# Substitutions in a minibinder against a Lysinibacillus thiol:disulfide interchange protein

A phenylalanine sits on a helix of the target, a TlpA-like thiol:disulfide interchange protein from Lysinibacillus, with a tyrosine one turn away and glutamates nearby. A 92-residue helical minibinder is modelled against this surface. None of the binders here has been made or assayed; their structures and binding effects are computed.

Target sequence: MIDNNLRFLKRLEPLQIGDFLNNGTVDSISDVKLYEYIDDYLLVFFFSTACSGCLPVIEALKDFIDKRPNANTIVLFDSPTENVEFLKEYYSNKTTVYQMKHRDMEKVFNVSATPSIFLLNSVGQILFTQIGHHGKTFDQIEKLLLSIVSEKEV

Starting binder: SEEELRAEIKRLEEKEARVLARTLAQLKKVGDKEIAAEFKRSYAEYKKKALGSGLPETESLVLITLFLLRSDHKAEKEYERRKAAGEPTGDN

Computed backbone of the complex, before any changes:
Amino acid sequence: MIDNNLRFLKRLEPLQIGDFLNNGTVDSISDVKLYEYIDDYLLVFFFSTACSGCLPVIEALKDFIDKRPNANTIVLFDSPTENVEFLKEYYSNKTTVYQMKHRDMEKVFNVSATPSIFLLNSVGQILFTQIGHHGKTFDQIEKLLLSIVSEKEV
Amino acid sequence: SEEELRAEIKRLEEKEARVLARTLAQLKKVGDKEIAAEFKRSYAEYKKKALGSGLPETESLVLITLFLLRSDHKAEKEYERRKAAGEPTGDN
């Protein structure tokens, strides 16, 4: 009886752990989709220059990539092309960066806020998600990644 | 709210100042006065254009700080290039 109302309300809710991040197109030129970047996992970052809270995460991700250059990451960025190109260089070309309008973040991925961070498992299911910047964010991500990918480090 | 917006602007201006100070310190390490002068001209021009752009002030301040992050990064790369090539730098 109320299943249709529950489905409607579910569409209005933010993505949470256990949900799937949609396999949407991340680059319209090459028509490549998000899941093509998944290996054992994928870290997905949604940034915008309209969002001041993105600056701390942009810098914290730089520190993370410098320590873990093999981490599997992608950035979707609503900013002029020059800033998209800057982030590619800033991350030493260790992170895929695509330009994406905020409207497409909402429409394609059901992401309404930036910064938004997702850790996806091999099938695109959300293992971790966060809106905004917190001091422990990357510590939490590192712990989860160690349980997923680091079988042995020698 | 107006109070929240003003607090956010102040926080962004403080961030800009910190990144600017970091950029200037990095340019000192490069030790090239022509590059430092070009940075100062470019920063002033960019800031004027961003603040006069019609964008919300908070977005303009984010763009200005990203310009500074880019400038800092470029200065760091130039310093490392000169150091690796045995060229003079400002910290020696």
């Amino acid at each position: 009886m109320i299943d249709n109302n529950l489905r409607f309300l579910k569409r209005l809710e933010p993505l949470q752990i256990g949900d799937f991040l949609n396999n949407g197109t991340v680059d319209s030129i090459s028509d490549v989709k998000l899941y093509e970047y998944i290996d054992d996992y994928l870290l997905v970052f949604f940034f915008s220059t309209a969002c001041s809270g993105c600056l701390p995460v942009i810098e914290a991700l730089k520190d993370f990539i410098d320590k873990r250059p093999n981490a599997n990451t992608i950035v979707l960025f609503d900013s002029p092309t020059e800033n998209v190109e800057f982030l590619k260089e800033y991350y030493s070309n260790k992170t895929t960066v695509y330009q994406m309008k905020h409207r497409d973040m909402e429409k394609v991925f059901n992401v309404s806020a930036t910064p938004s961070i997702f850790l996806l498992n091999s099938v695109g299911q959300i293992l971790f998600t966060q809106i905004g910047h917190h001091g422990k964010t990357f510590d939490q991500i590192e712990k989860l990644l160690l349980s997923i990918v680091s079988e042995k480090e020698v | 709210s107006e109070e929240e917006l003003r607090a956010e602007i102040k926080r962004l201006e403080e961030k800009e100042a910190r990144v600017l100070a970091r950029t200037l310190a990095q340019l000192k390490k490069v030790g090239d006065k022509e590059i430092a002068a070009e940075f100062k001209r470019s920063y002033a021009e960019y800031k004027k254009k961003a603040l006069g752009s019609g964008l919300p002030e908070t977005e303009s301040l984010v763009l200005i700080t990203l310009f500074l992050l880019r400038s800092d990064h470029k200065a760091e790369k130039e310093y490392e290039r000169r150091k690796a090539a045995g060229e003079p730098t400002g910290d020696n």

Substitutions always refer to the binder. Each variant is compared with the parent sequence, the best design up to that point.

## K15→R and A50→V

K15 forms a salt bridge with target E59, while A50 makes no steady contact. Together, K15→R and A50→V produce tighter predicted binding, and both are carried forward. Arginine keeps the bridge and also lies against target L55 and P56. Valine stays clear of the target, so arginine's longer reach is the likelier cause.

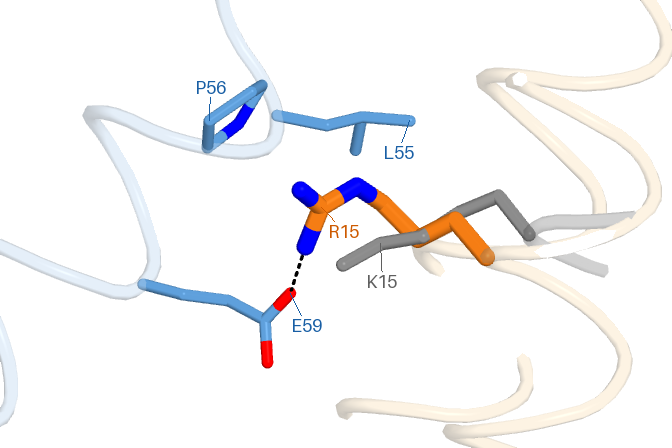
K15→R beside target L55, P56 and E59, with the old side chain gray, the new one orange and target residues blue. The close-ups each come from a single predicted structure, whose polar contacts are dashed; a bond that most other predictions lack is treated as absent in the text.

## R22→W and L66→E

R22 also pairs with target E59, and L66 rests on target L55. If R22→W and L66→E are engineered in, the target is predicted to find a far looser partner. No reliable pose emerges. Losing a salt bridge and placing a charge among nonpolar side chains could each be responsible.

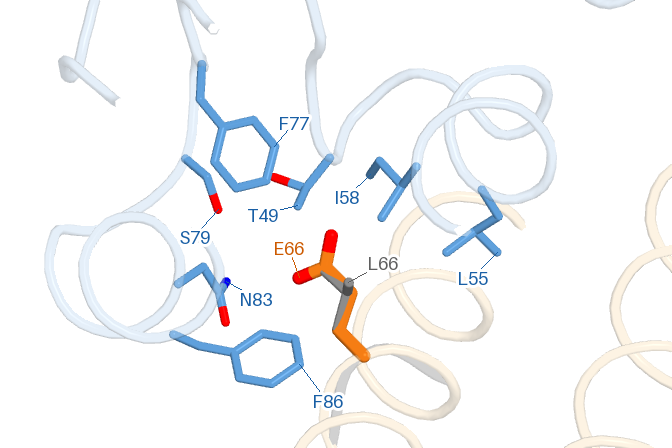
L66→E laid onto the earlier pose, near target L55, I58, F77 and F86.

## E59→S and R70→L

Binder E59 lies against target T49 and A50; R70 covers target F86 and pairs with E82. If we introduce E59→S and R70→L, we see much looser predicted binding. The complex cannot be placed confidently, perhaps because both replacements give up length and charge.

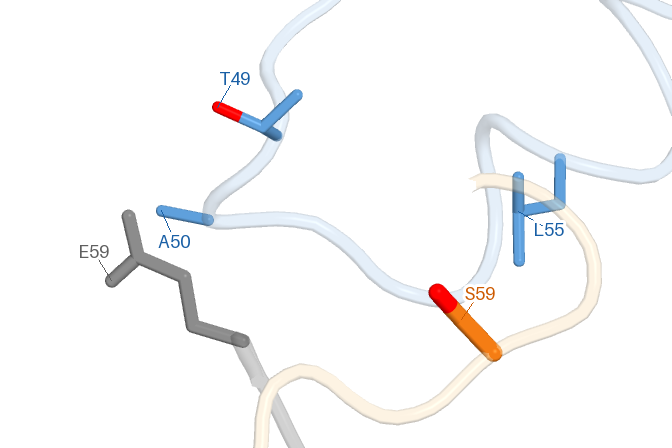
E59→S laid onto the earlier pose, near target T49, A50 and L55.

## V62→F and L66→N

V62 nestles among target T49, S52 and L55, and L66 shares that leucine. Against the parent sequence, V62→F with L66→N produces far weaker computed binding, with no dependable pose. The ring may crowd a small space, while asparagine probably suits the nonpolar patch poorly.

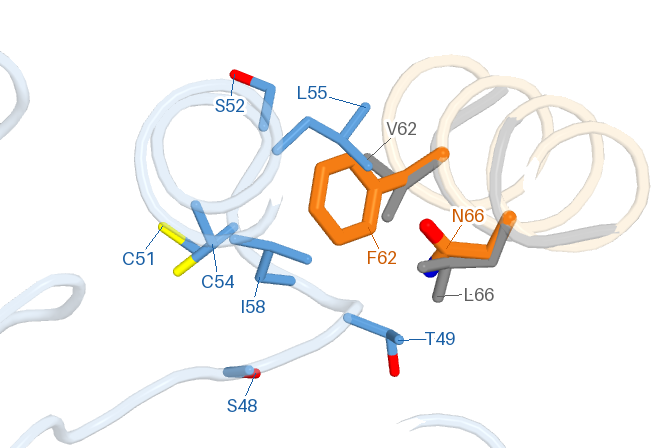
V62→F and L66→N laid onto the earlier pose, near target T49, S52, L55 and I58.

## A7→E, E16→A and T58→I

None of these binder residues touches the target steadily. With A7→E, E16→A and T58→I, the target is expected to find a tighter partner, and all three join the parent sequence. The new isoleucine only grazes target A50 and S52, and binder L69 now reaches target Y90. These modest changes do not clearly explain the gain.

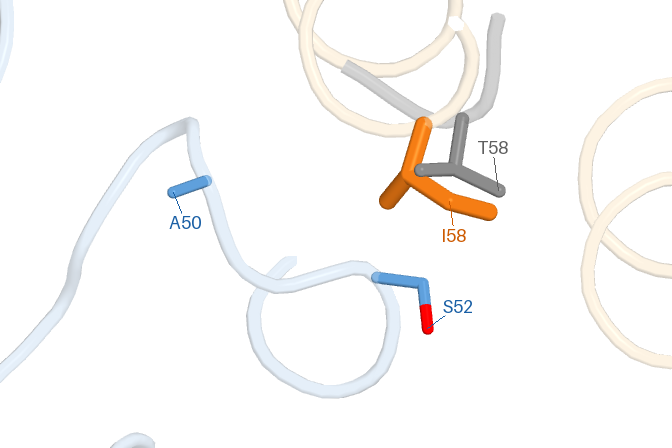
T58→I beside target A50 and S52.

## R15→K and T65→I

R15 spans target L55, P56 and E59, while T65 touches target L55. Introducing R15→K and T65→I gives looser predicted binding. Both new residues meet L55 and lysine keeps the salt bridge, but the P56 contact disappears. Binder E8, L66 and H73 also lose packing, so the cost may be distributed.

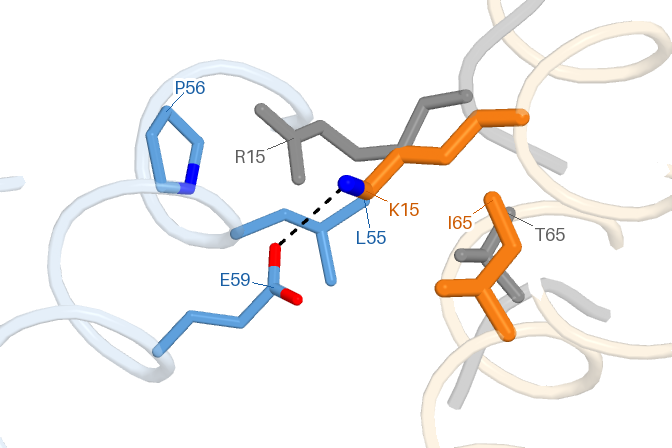
R15→K and T65→I beside target L55, P56 and E59.

## L12→R and L69→K

L12 rests on target S52, and L69 lies among target E59, F86 and Y90. Combining L12→R with L69→K produces much weaker modelled binding, and no convincing pose is found. Burying charge where leucines sat is a plausible cause, even with a target glutamate nearby.

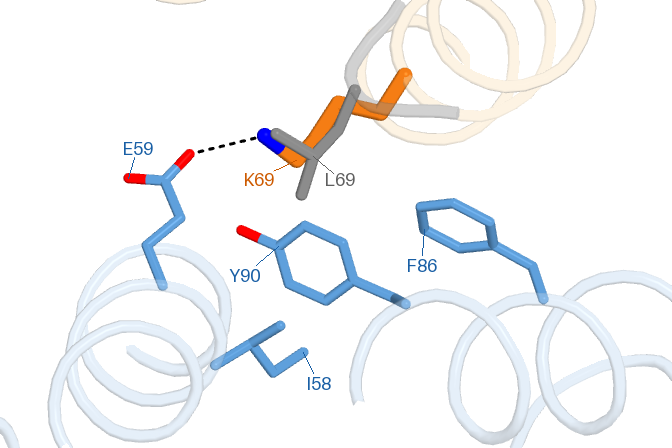
L69→K near target I58, E59, F86 and Y90.

## T65→I and H73→F

T65 touches target L55; H73 leans on target F86, E89 and Y90. Given T65→I and H73→F, the target is predicted to find an essentially unchanged partner, and the parent sequence stands. Both replacements keep the same neighbors, suggesting that one flat ring can stand in for another at 73.

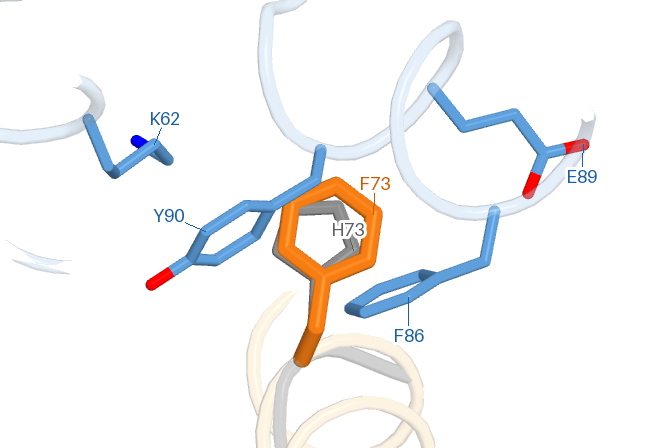
H73→F beside target K62, F86, E89 and Y90.

## L63→K and L69→I

L63 touches target T49, and L69 meets target E59, F86 and Y90. If we introduce L63→K and L69→I, predicted binding holds steady, and neither is kept. Lysine retains T49 and adds target P80, presumably through its hydrocarbon stem, while isoleucine preserves leucine's contacts.

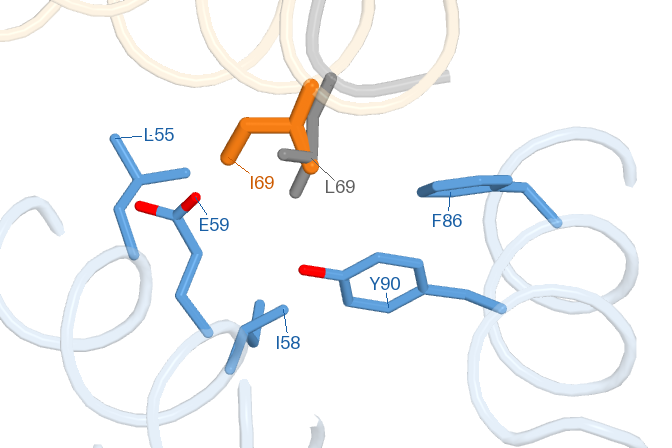
L69→I beside target E59, F86 and Y90.

## R15→Q and L63→N

R15 bridges to target E59 across L55 and P56; L63 sits on target T49. Together, R15→Q and L63→N produce looser computed binding. Glutamine retains only L55, and asparagine trades T49 for a hydrogen bond to target N83. That bond apparently cannot repay the lost charge pairing and packing.

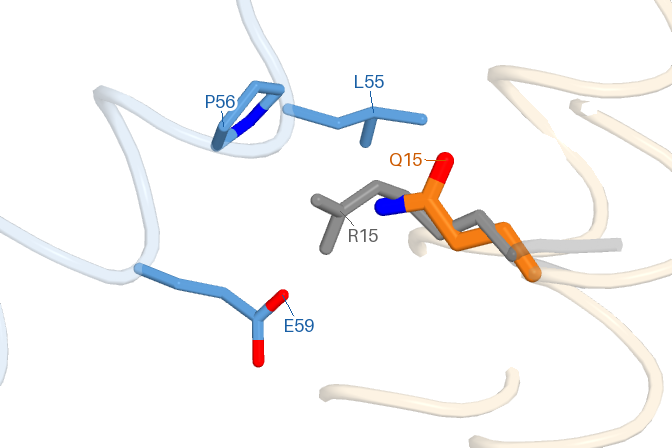
R15→Q beside target L55, P56 and E59.

## T65→M and L69→I

T65 contacts target L55, and L69 contacts target E59, F86 and Y90. With T65→M and L69→I, the target is expected to find a looser partner. Both positions keep their contacts, but binder R15 slips off target L55. Since L69→I appeared in a neutral variant, the longer methionine is the likelier culprit.

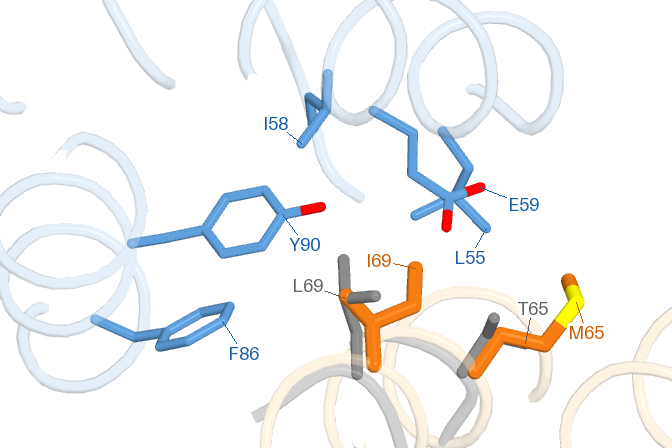
T65→M and L69→I beside target L55, E59, F86 and Y90.

## Y46→G, I58→Q and H73→Y

Y46 brushes target E82, binder I58 grazes target A50 and S52, and H73 lies on target F86, E89 and Y90. Introducing Y46→G, I58→Q and H73→Y gives far looser predicted binding. Glycine and glutamine make no steady contact; the new tyrosine leaves F86 but hydrogen-bonds to the E89 backbone. Glycine may also destabilize the binder's second helix.

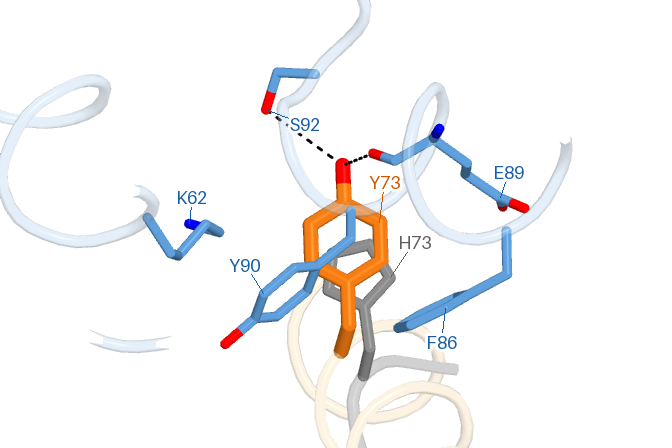
H73→Y beside target F86, E89 and Y90.

## T65→I and L66→I

Both T65 and L66 touch target L55, and L66 also meets target N83. Against the parent sequence, T65→I with L66→I produces tighter predicted binding, and both are carried forward. I66 additionally reaches target F77, while binder Y46 settles onto target E82 and F86 and hydrogen-bonds to N83, although some packing elsewhere is lost. Earlier variants containing T65→I brought no gain, which points to the branched shape of I66, or to the pair.

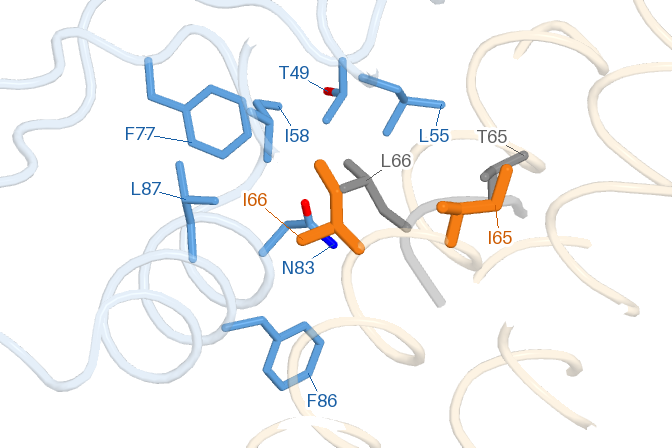
T65→I and L66→I beside target L55, F77, N83 and F86.

## Y46→F and R70→Y

Y46 lies on target E82 and F86 and bonds to N83; R70 covers target F86 and pairs with E89. If Y46→F and R70→Y are engineered in, the target is predicted to find a comparable partner, and neither is retained. Both rings preserve the packing but forgo the polar links, suggesting that surface coverage matters more here.

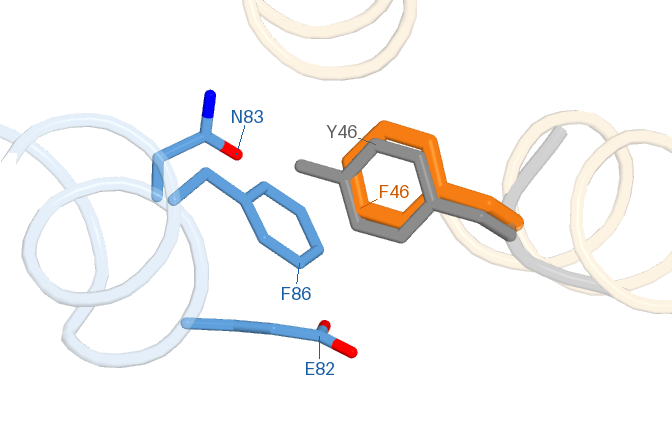
Y46→F beside target E82, N83 and F86.

## V62→H and I66→F

V62 fits against target T49, S52 and L55, and I66 against target L55, F77 and N83. If we introduce V62→H and I66→F, we see much weaker modelled binding. The pose shifts: histidine meets target P56 and the S52 backbone, phenylalanine meets target L55, I58 and F77, and binder E8 and L12 lose S52. The rings are probably too bulky for the original fit.

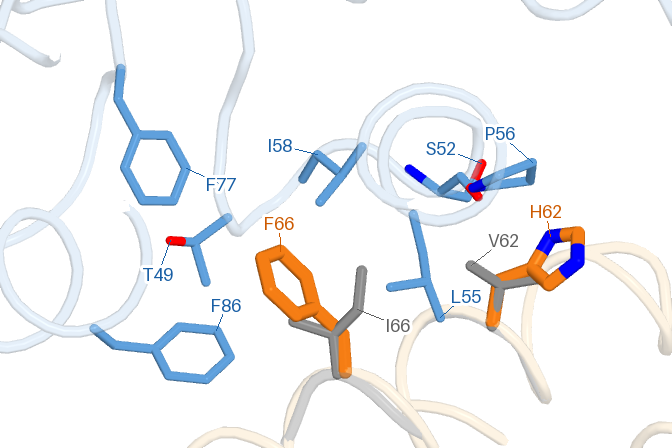
V62→H and I66→F near target S52, L55, P56 and F77, with the old binder laid onto the new pose.

## R15→K and I58→T

R15 now touches target L55 and pairs with E59, while binder I58 skims target S52. Reverting both through R15→K and I58→T produces about equivalent predicted binding, so the parent sequence remains. Lysine keeps only the salt bridge and threonine makes no steady contact. In this background, the charge at 15 seems sufficient.

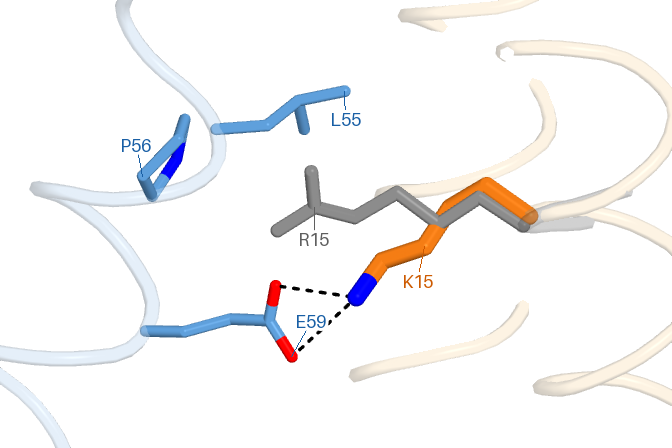
R15→K beside target L55, P56 and E59.

## F67→L and L69→M

F67 rests on target F86, and L69 on target E59 and Y90. With F67→L and L69→M, the target is expected to find a far looser partner. The binder shifts, L67 makes no steady contact, and methionine lies on target F86 and Y90. Binder Y46 loses its hold, suggesting that the F67 ring helps organize the packing around F86.

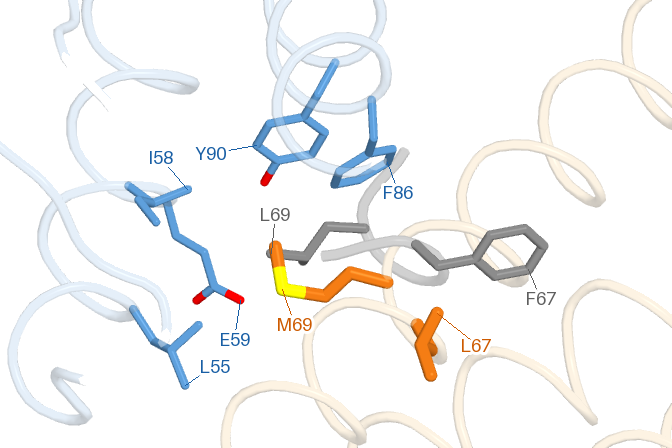
F67→L and L69→M near target E59, F86 and Y90.

## F67→L and L69→V

F67 again starts on target F86, with L69 against target E59 and Y90. Introducing F67→L and L69→V gives far looser predicted binding, without a trustworthy pose. The shared loss of F67 is suspect, but position 69 changes in both variants and may contribute.

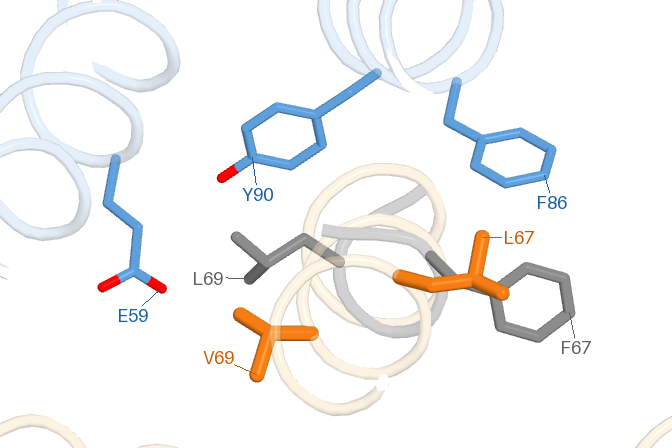
F67→L and L69→V laid onto the earlier pose, near target E59, F86 and Y90.

## What the target wants from a binder

The best design carries A7→E, K15→R, E16→A, A50→V, T58→I, T65→I and L66→I. It has a confidently modelled interface and is predicted to bind far more tightly than the starting binder.

Final binder: SEEELREEIKRLEERAARVLARTLAQLKKVGDKEIAAEFKRSYAEYKKKVLGSGLPEIESLVLIIIFLLRSDHKAEKEYERRKAAGEPTGDN

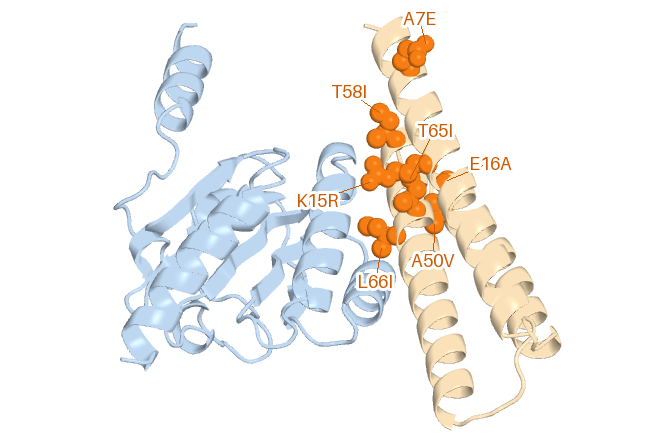
The final complex, with the target pale blue, the binder pale orange and side chains that differ from the start as orange spheres.

The binder's third helix carries most of the interface. The predictions favor compact, branched nonpolar side chains around target L55 and F77: valine at binder position 62 and isoleucines at 65 and 66. Around target F86 and Y90, they favor rings at binder positions 46, 67 and 73, leucine or isoleucine at 69, and a large side chain at 70. From the first helix, positive residues at 15 and 22 complement target E59, while E8 and L12 meet target S52. Binder E59 and a side chain with a hydrocarbon stretch at 63 cover target T49.

The predictions disfavor rings at 62 and 66, polar or charged residues at 66, positive charges at 12 and 69, and smaller side chains at 46, 59 and 67. Because every variant combines substitutions, these preferences remain inferences about individual positions.